# Substitutions in a minibinder against a Panagrolaimus ZP domain-containing protein

The target is a ZP domain-containing protein from Panagrolaimus.

Target sequence: MINFRLIFYGVILTFLSQNFVESQPSFEMDNGLIGVPDIQCNSDTIEMRFKTKKKFTGKIFVQGHYGNPECKVDYGQVAKDGRPVGGIKLSHGACDMDRQRMIRPEGMQFSTVIVISFHPLFVTKVDRAFHINCLYREADQTVNQELEVR

Starting binder: QAQAQVFIFNLSADDDDDDDPEEISPSGNMPYTPRQRRRAKRLKRRFKRLAKQNGGPYLGALQ

In silico complex, binder last:
């Protein structure tokens, strides 16, 4: 009689433990990025440009800020005239961009997370996120300019 | 002279936890700090959790 209870509990526990673990399916796209995106840290902006295997009809956006038109570029409206390229240009501090003073070397750092998405609704295997840091060293002239105000 | 440092993440929900984010420094001159690497690993874990949400990797979780 005890053995029946142990067998019953063993079956239930085995059944429950087998209900875990299901990797989410990834959507496959017949497209993707070619090479490394071109990222430019300008004096007042962060610029990113990229190339794709086929016409890009997806989106590029700042993570968490898709509701702000300044923080995204949507290529879904370029259907027939799409190009296998895309990009985004962000003003420093825009889209909740992280801004930090550096100590060694002295300067400023601007950081953002940009997502390139190929499917309108789902994350795909070819989607990428980019944690970008632009580092700006302090120039000697900045200190001297403040002393020579005239 | 500005320098760009970049971490690249797969957003797939595939079950491969051992891979670090791919590092790319287009300028190539400044190594990533331990703090930057830890922040990148936290971000990777966040994306992985969002990709496992419900019955599919809904893009809205990143938006």
């Amino acid at each position: 009689m005890i053995n029946f209870r142990l067998i019953f509990y063993g079956v239930i526990l085995t059944f429950l433990s087998q209900n875990f673990v299901e990797s989410q399916p990834s959507f496959e796209m017949d497209n993707g990025l070619i090479g490394v995106p071109d990222i430019q840290c300008n004096s007042d902006t962060i610029e990113m440009r990229f190339k794709t295997k086929k016409k890009f009809t997806g989106k590029i956006f700042v993570q968490g800020h898709y509701g702000n038109p300044e923080c995204k570029v949507d290529y879904g409206q370029v259907a027939k005239d799409g190009r296998p390229v895309g990009g985004i240009k962000l003003s420093h501090g825009a889209c909740d961009m992280d801004r930090q003073r550096m100590i060694r070397p002295e300067g400023m750092q601007f950081s953002t997370v940009i997502v390139i998405s190929f499917h309108p609704l789902f994350v795909t295997k070819v989607d990428r996120a980019f944690h970008i840091n632009c580092l700006y060293r302090e120039a000697d002239q900045t200190v001297n300019q403040e002393l020579e105000v005239r | 002279q500005a320098q760009a440092q970049v971490f690249i993440f797969n957003l797939s929900a595939d079950d491969d936890d051992d891979d670090d984010p791919e590092e790319i420094s287009p300028s190539g001159n400044m190594p990533y700090t331990p703090r930057q690497r830890r922040r990148a690993k936290r971000l990777k874990r966040r994306f992985k959790r969002l990709a496992k949400q419900n019955g599919g990797p809904y893009l809205g979780a990143l938006q």

All structures and effects on binding are computational predictions, not measurements.

## Step 1: Leu59→Phe and Leu62→Arg

Both binder loop leucines contact target Phe61, and Leu59 also meets target Ser117 and residues 121–123. The variant ranks lower than the start and is dropped. It cannot be placed reliably, so contacts offer no explanation.

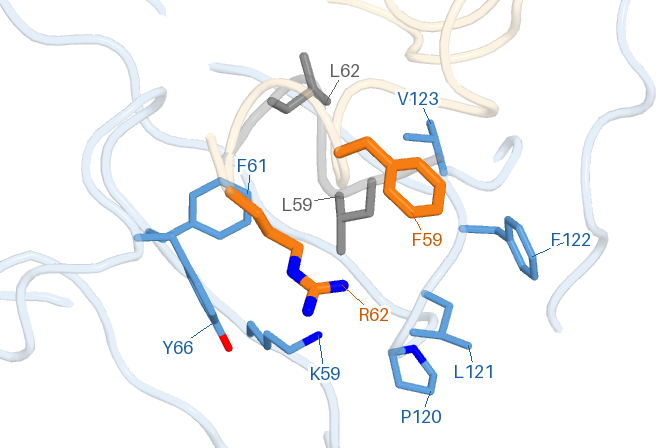
Leu59→Phe and Leu62→Arg overlaid on the earlier pose near target Phe61 and Leu121, with old side chains gray, new ones orange and target residues blue. Each close-up shows one of several predicted models, with close polar atoms joined by dashes; some don't hold up in repeat predictions, and the text doesn't count them.

## Step 2: Pro57→Leu and Tyr58→Pro

Binder Pro57 touches target Phe27 and Val123, sharing a backbone hydrogen bond with the latter, while binder Tyr58 grazes target residues 121–123. The ranking is essentially unchanged, and the start remains the running best. Both new loop residues make only faint contact, suggesting that Pro57's interactions are dispensable here.

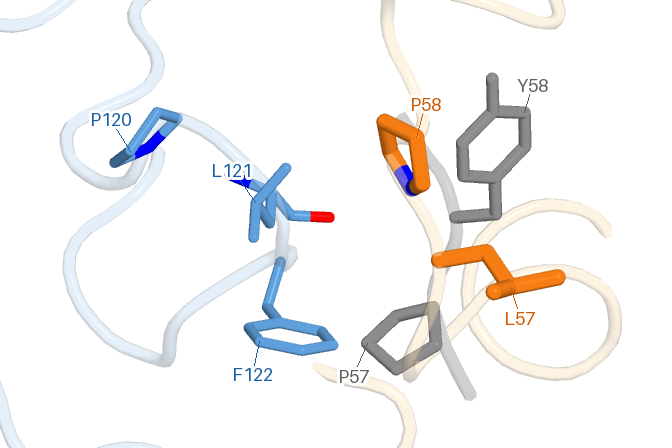
Pro57→Leu and Tyr58→Pro near target Leu121 and Phe122, with the old binder overlaid on the new pose.

## Step 3: Gln5→Asn

Gln5, in the binder's first strand, pairs with the backbone of target Asn133 and touches target Leu135. The substitution is computed to be favorable and is kept. Asn5 retains the pairing and adds a hydrogen bond to Asn133, which its shorter amide side chain may be better placed to make.

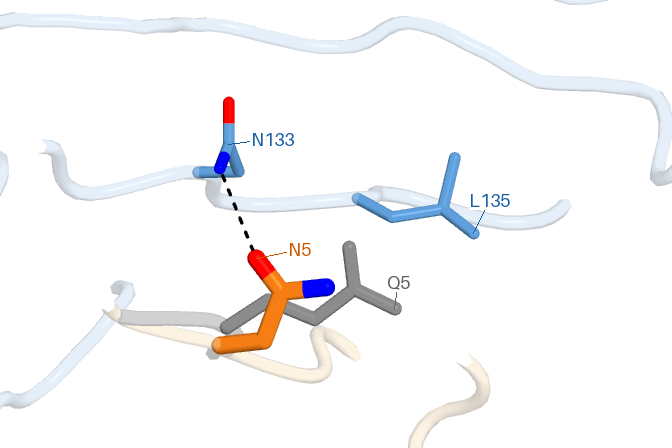
Gln5→Asn beside target Asn133 and Leu135.

## Step 4: Ser12→Pro and Pro57→Tyr

In separate binder loops, Ser12 touches target Lys125, and Pro57 now meets target Gln24 and Val123. The pair ranks far below the running best and is discarded. No dependable complex emerges, and neither substitution can be singled out.

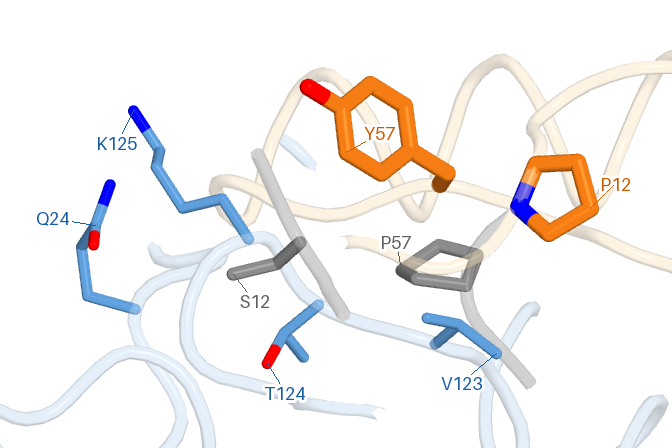
Ser12→Pro and Pro57→Tyr with target Gln24, Val123 and Lys125.

## Step 5: Gly56→Ile and Tyr58→Pro

Binder Gly56 lightly brushes target Gln24, as binder Tyr58 does target residues 121–123. Predicted binding is weaker, so neither substitution is kept. Ile56 gains target Phe27 and Phe122, but binder Leu59 loses target Val123 and binder Pro26 loses target Ile39. These losses may outweigh the added hydrophobic contact.

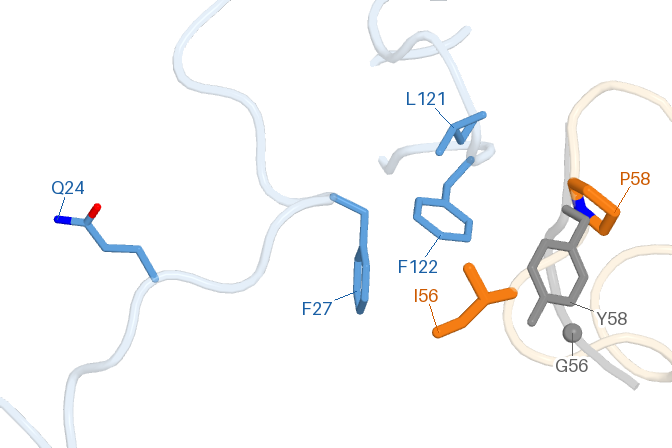
Gly56→Ile and Tyr58→Pro near target Phe27, Leu121 and Phe122.

## Step 6: Phe9→Val

Binder strand residue Phe9 pairs with the backbone of target Ala129 and lies against it and target His131. Valine ranks far lower and is rejected. The variant's placement is uncertain, but since valine suits strands, the loss of the large ring is the likelier cause.

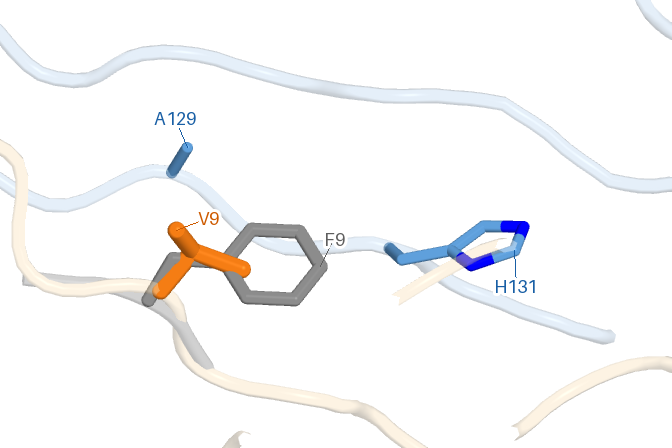
Phe9→Val beside target Ala129 and His131.

## Step 7: Leu11→Tyr

Just past that strand, binder Leu11 nestles among target Val123, Asp127, Arg128 and Ala129. Tyrosine is computed to be strongly unfavorable, so leucine stays. No reliable binding geometry results; the rigid phenol may be too bulky for this site.

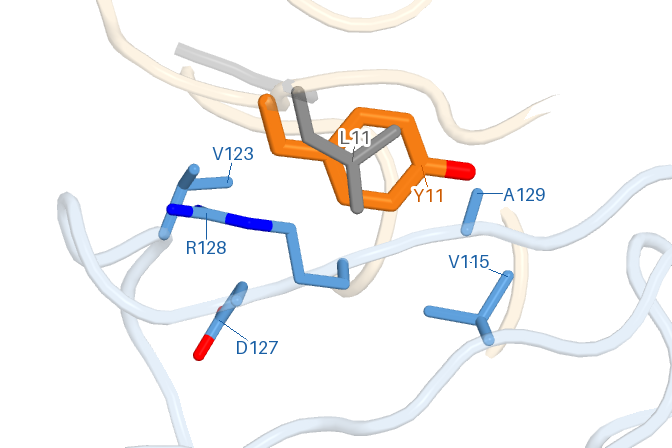
Leu11→Tyr among target Val123, Asp127, Arg128 and Ala129.

## Step 8: Phe7→Trp

Binder Phe7 engages target His131 through both backbone hydrogen bonding and packing. The variant ranks lower and is set aside. Trp7 preserves the strand pairing but loses the packing, suggesting that the larger ring fits less well.

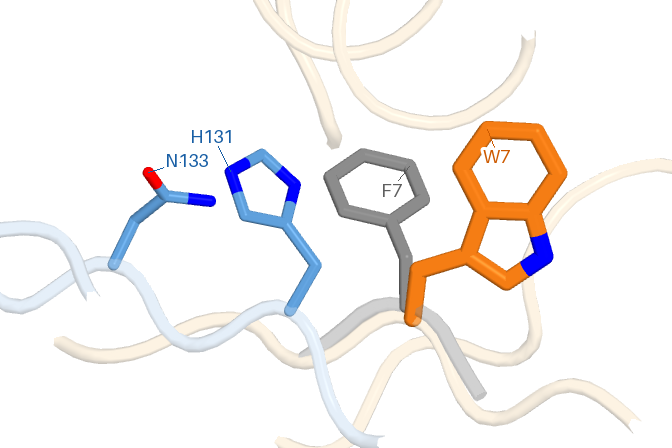
Phe7→Trp beside target His131 and Asn133.

## Step 9: Ser12→Thr and Pro57→Leu

Binder Ser12 contacts target Lys125, while binder Pro57 touches target Gln24 and bonds to the backbone of target Val123. This variant is predicted to bind more tightly and becomes the running best. Thr12 adds target Thr124, and Leu57 rests against target Leu121 and Phe122.

The binder loop also shifts by one residue: Gly56 takes over the bond to target Val123, and Tyr58 replaces Leu59 against target Phe61 and Ser117. This rearrangement may contribute, although the two substitutions are not tested separately.

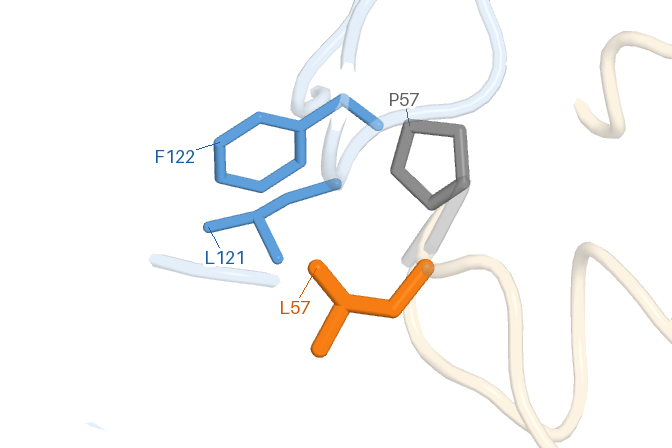
Pro57→Leu near target Leu121 and Phe122, with the old binder overlaid on the new pose.

## Step 10: Leu62→Met

Binder Leu62 now only skims target Phe61, Gln63 and Val123. Methionine ranks lower and is not retained. It gains packing with target Phe61 and Tyr66, so the contacts do not explain the decline.

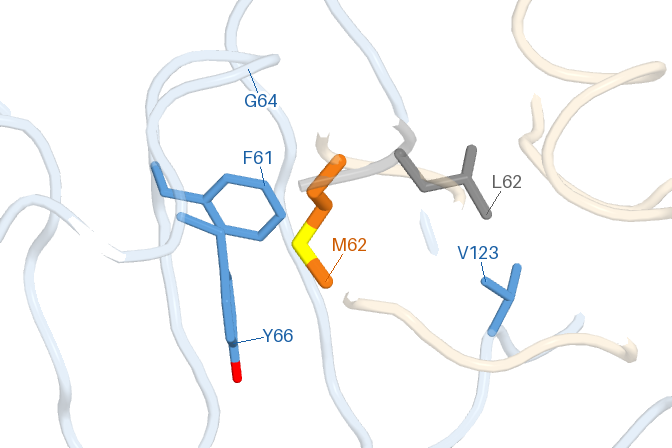
Leu62→Met near target Phe61 and Tyr66.

## Step 11: Tyr58→Pro

In the shifted loop, binder Tyr58 contacts target Phe61, Ser117, Phe122 and Val123, and hydrogen-bonds to target Asp127 and the Leu121 backbone. The substitution is computed to be highly unfavorable and is dropped. Proline, lacking the aromatic ring, hydroxyl and backbone NH, keeps only glancing contacts. It probably costs more than in steps 2 and 5 because Tyr58 was peripheral there.

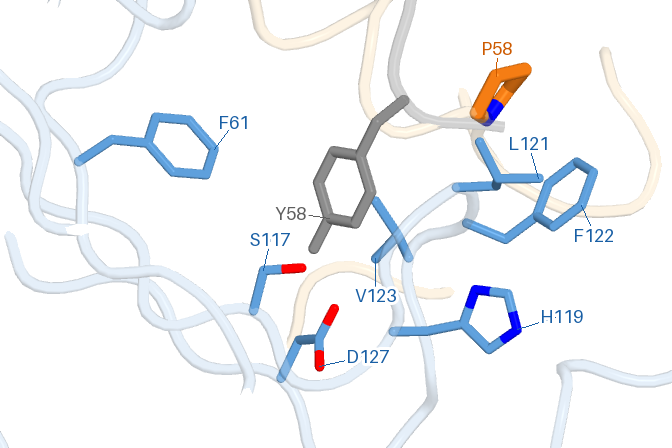
Tyr58→Pro among target Phe61, Ser117, Leu121 and Asp127.

## Step 12: Phe7→Pro and Leu11→Arg

Binder Phe7 pairs with target His131, and binder Leu11 touches target Ala129. The variant ranks far lower, leaving the running best in place. Its position on the target is unresolved. Proline could interrupt strand pairing, and arginine could be repelled by target Arg128.

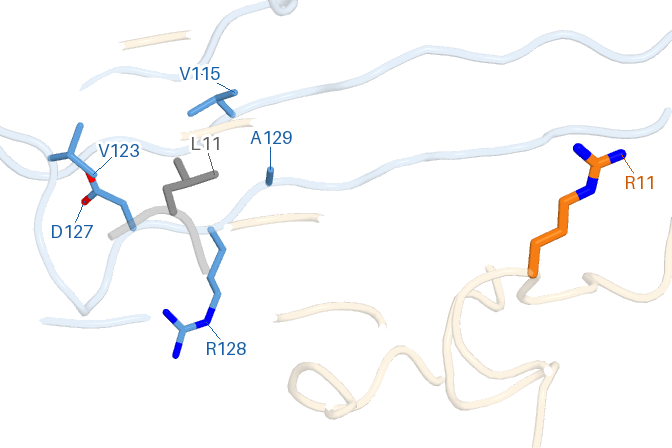
Leu11→Arg overlaid on the earlier pose near target Asp127, Arg128 and Ala129.

## Step 13: Gln3→Leu and Ile8→Val

On the binder strand, Gln3 pairs with target Leu135 and hydrogen-bonds to target Arg137, while Ile8 contacts target Arg128 and Phe130. The pair ranks higher and is carried forward. Leu3 keeps the backbone pairing and trades the Arg137 bond for packing against Leu135 and Arg137; Val8 keeps the same partners. The added nonpolar contact is a plausible reason, though either substitution could be responsible.

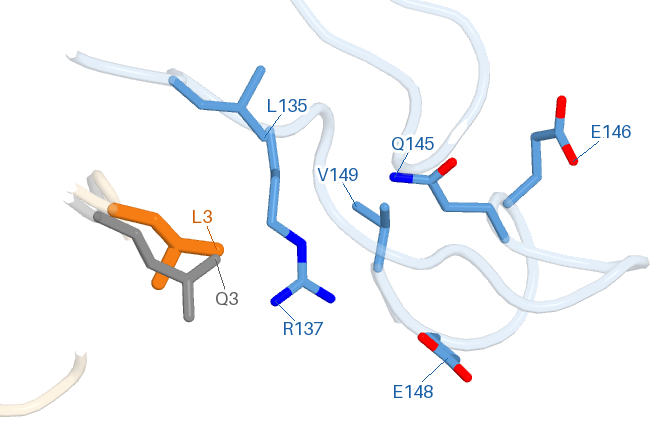
Gln3→Leu beside target Leu135 and Arg137.

## Step 14: Gln36→Lys and Leu57→Tyr

Gln36, in the binder helix, makes marginal contact with target Gln109 and Asn133, and binder Leu57 covers target Leu121 and Phe122. The variant is predicted to bind much more weakly and is discarded. Lys36 gains a hydrogen bond to Gln109, but Tyr57 loses leucine's packing and takes the target Val123 backbone bond from binder Gly56. Disturbing the loop arrangement may account for the decline.

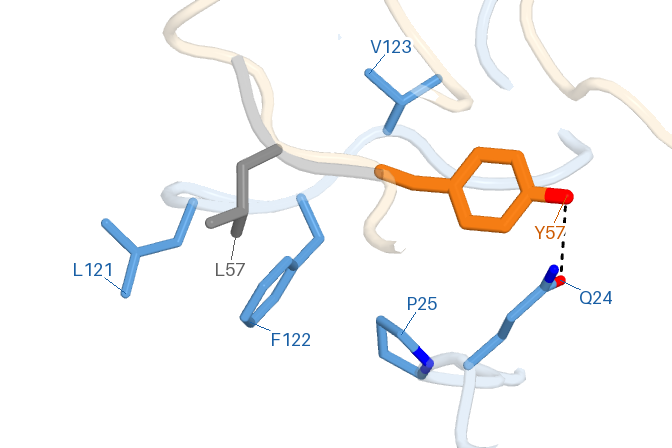
Leu57→Tyr near target Leu121, Phe122 and Val123.

## Step 15: Val6→Ala and Lys52→Arg

Binder strand residue Val6 sits against target Ile39, Phe130 and Ile132, whereas Lys52, in the binder helix, has no lasting target contact. Together the substitutions rank far lower and are rejected. Ala6 reaches only Ile132, and Arg52 stays off the interface, pointing to lost hydrophobic packing as the likely cause.

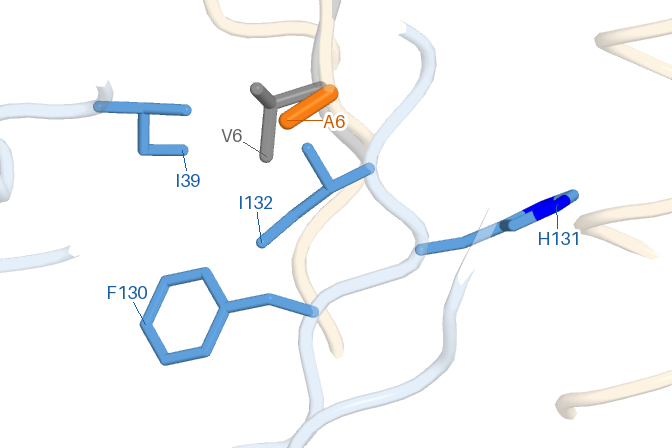
Val6→Ala with target Ile39, Phe130 and Ile132.

## Step 16: Ser25→Pro and Lys52→Arg

Neither Ser25, in a binder loop, nor binder Lys52 contacts the target consistently. The computed effect is roughly neutral, and the running best stands. Both replacements also lack stable contacts, which supports Val6→Ala as the main liability in step 15.

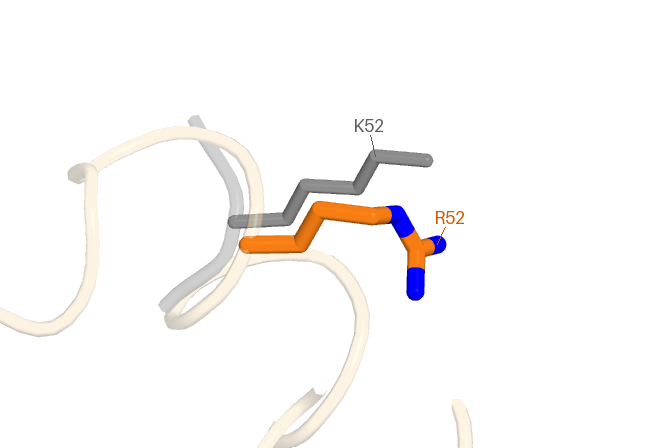
Lys52→Arg, with no target residue close enough to draw.

## The final design and what the predictions favor

The best design comes from step 13 and carries Gln3→Leu, Gln5→Asn, Ile8→Val, Ser12→Thr and Pro57→Leu. It ranks far above the start, with a confidently predicted interface.

Final binder: QALANVFVFNLTADDDDDDDPEEISPSGNMPYTPRQRRRAKRLKRRFKRLAKQNGGLYLGALQ

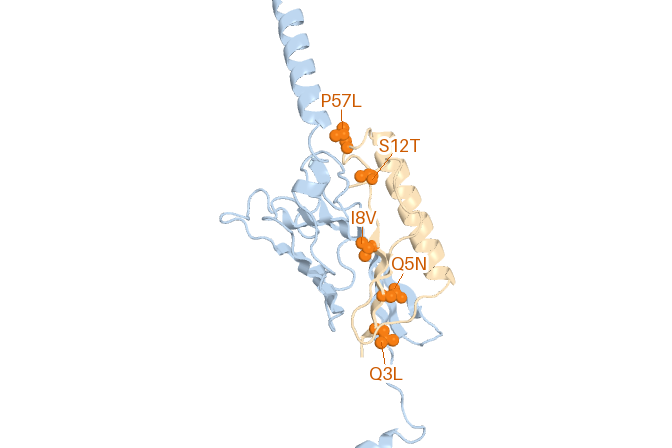
The final complex, with the target pale blue, the binder pale orange and side chains that differ from the start as orange spheres.

The predictions favor a binder strand whose positions 3, 5, 7 and 9 pair with target Leu135, Asn133, His131 and Ala129. Along it, they prefer a short amide at 5, phenylalanine at 7 and 9, and branched hydrophobic side chains at 3, 6 and 8. Just beyond, binder Leu11 and Thr12 extend the contact, and binder Asp14 forms a salt bridge with target Lys125. The binder helix adds hydrophobic Leu43 and Phe47 against target Val113, though neither is varied.

In the binder's last loop, the favored arrangement has Gly56 bonded to target Val123, leucine at 57 against target Leu121 and Phe122, and tyrosine at 58 reaching target Phe61 and Asp127.

The predictions argue against larger aromatics at binder positions 7 and 11, smaller side chains at 9 and probably 6, methionine at 62, and proline in place of an engaged Tyr58 or, probably, Phe7.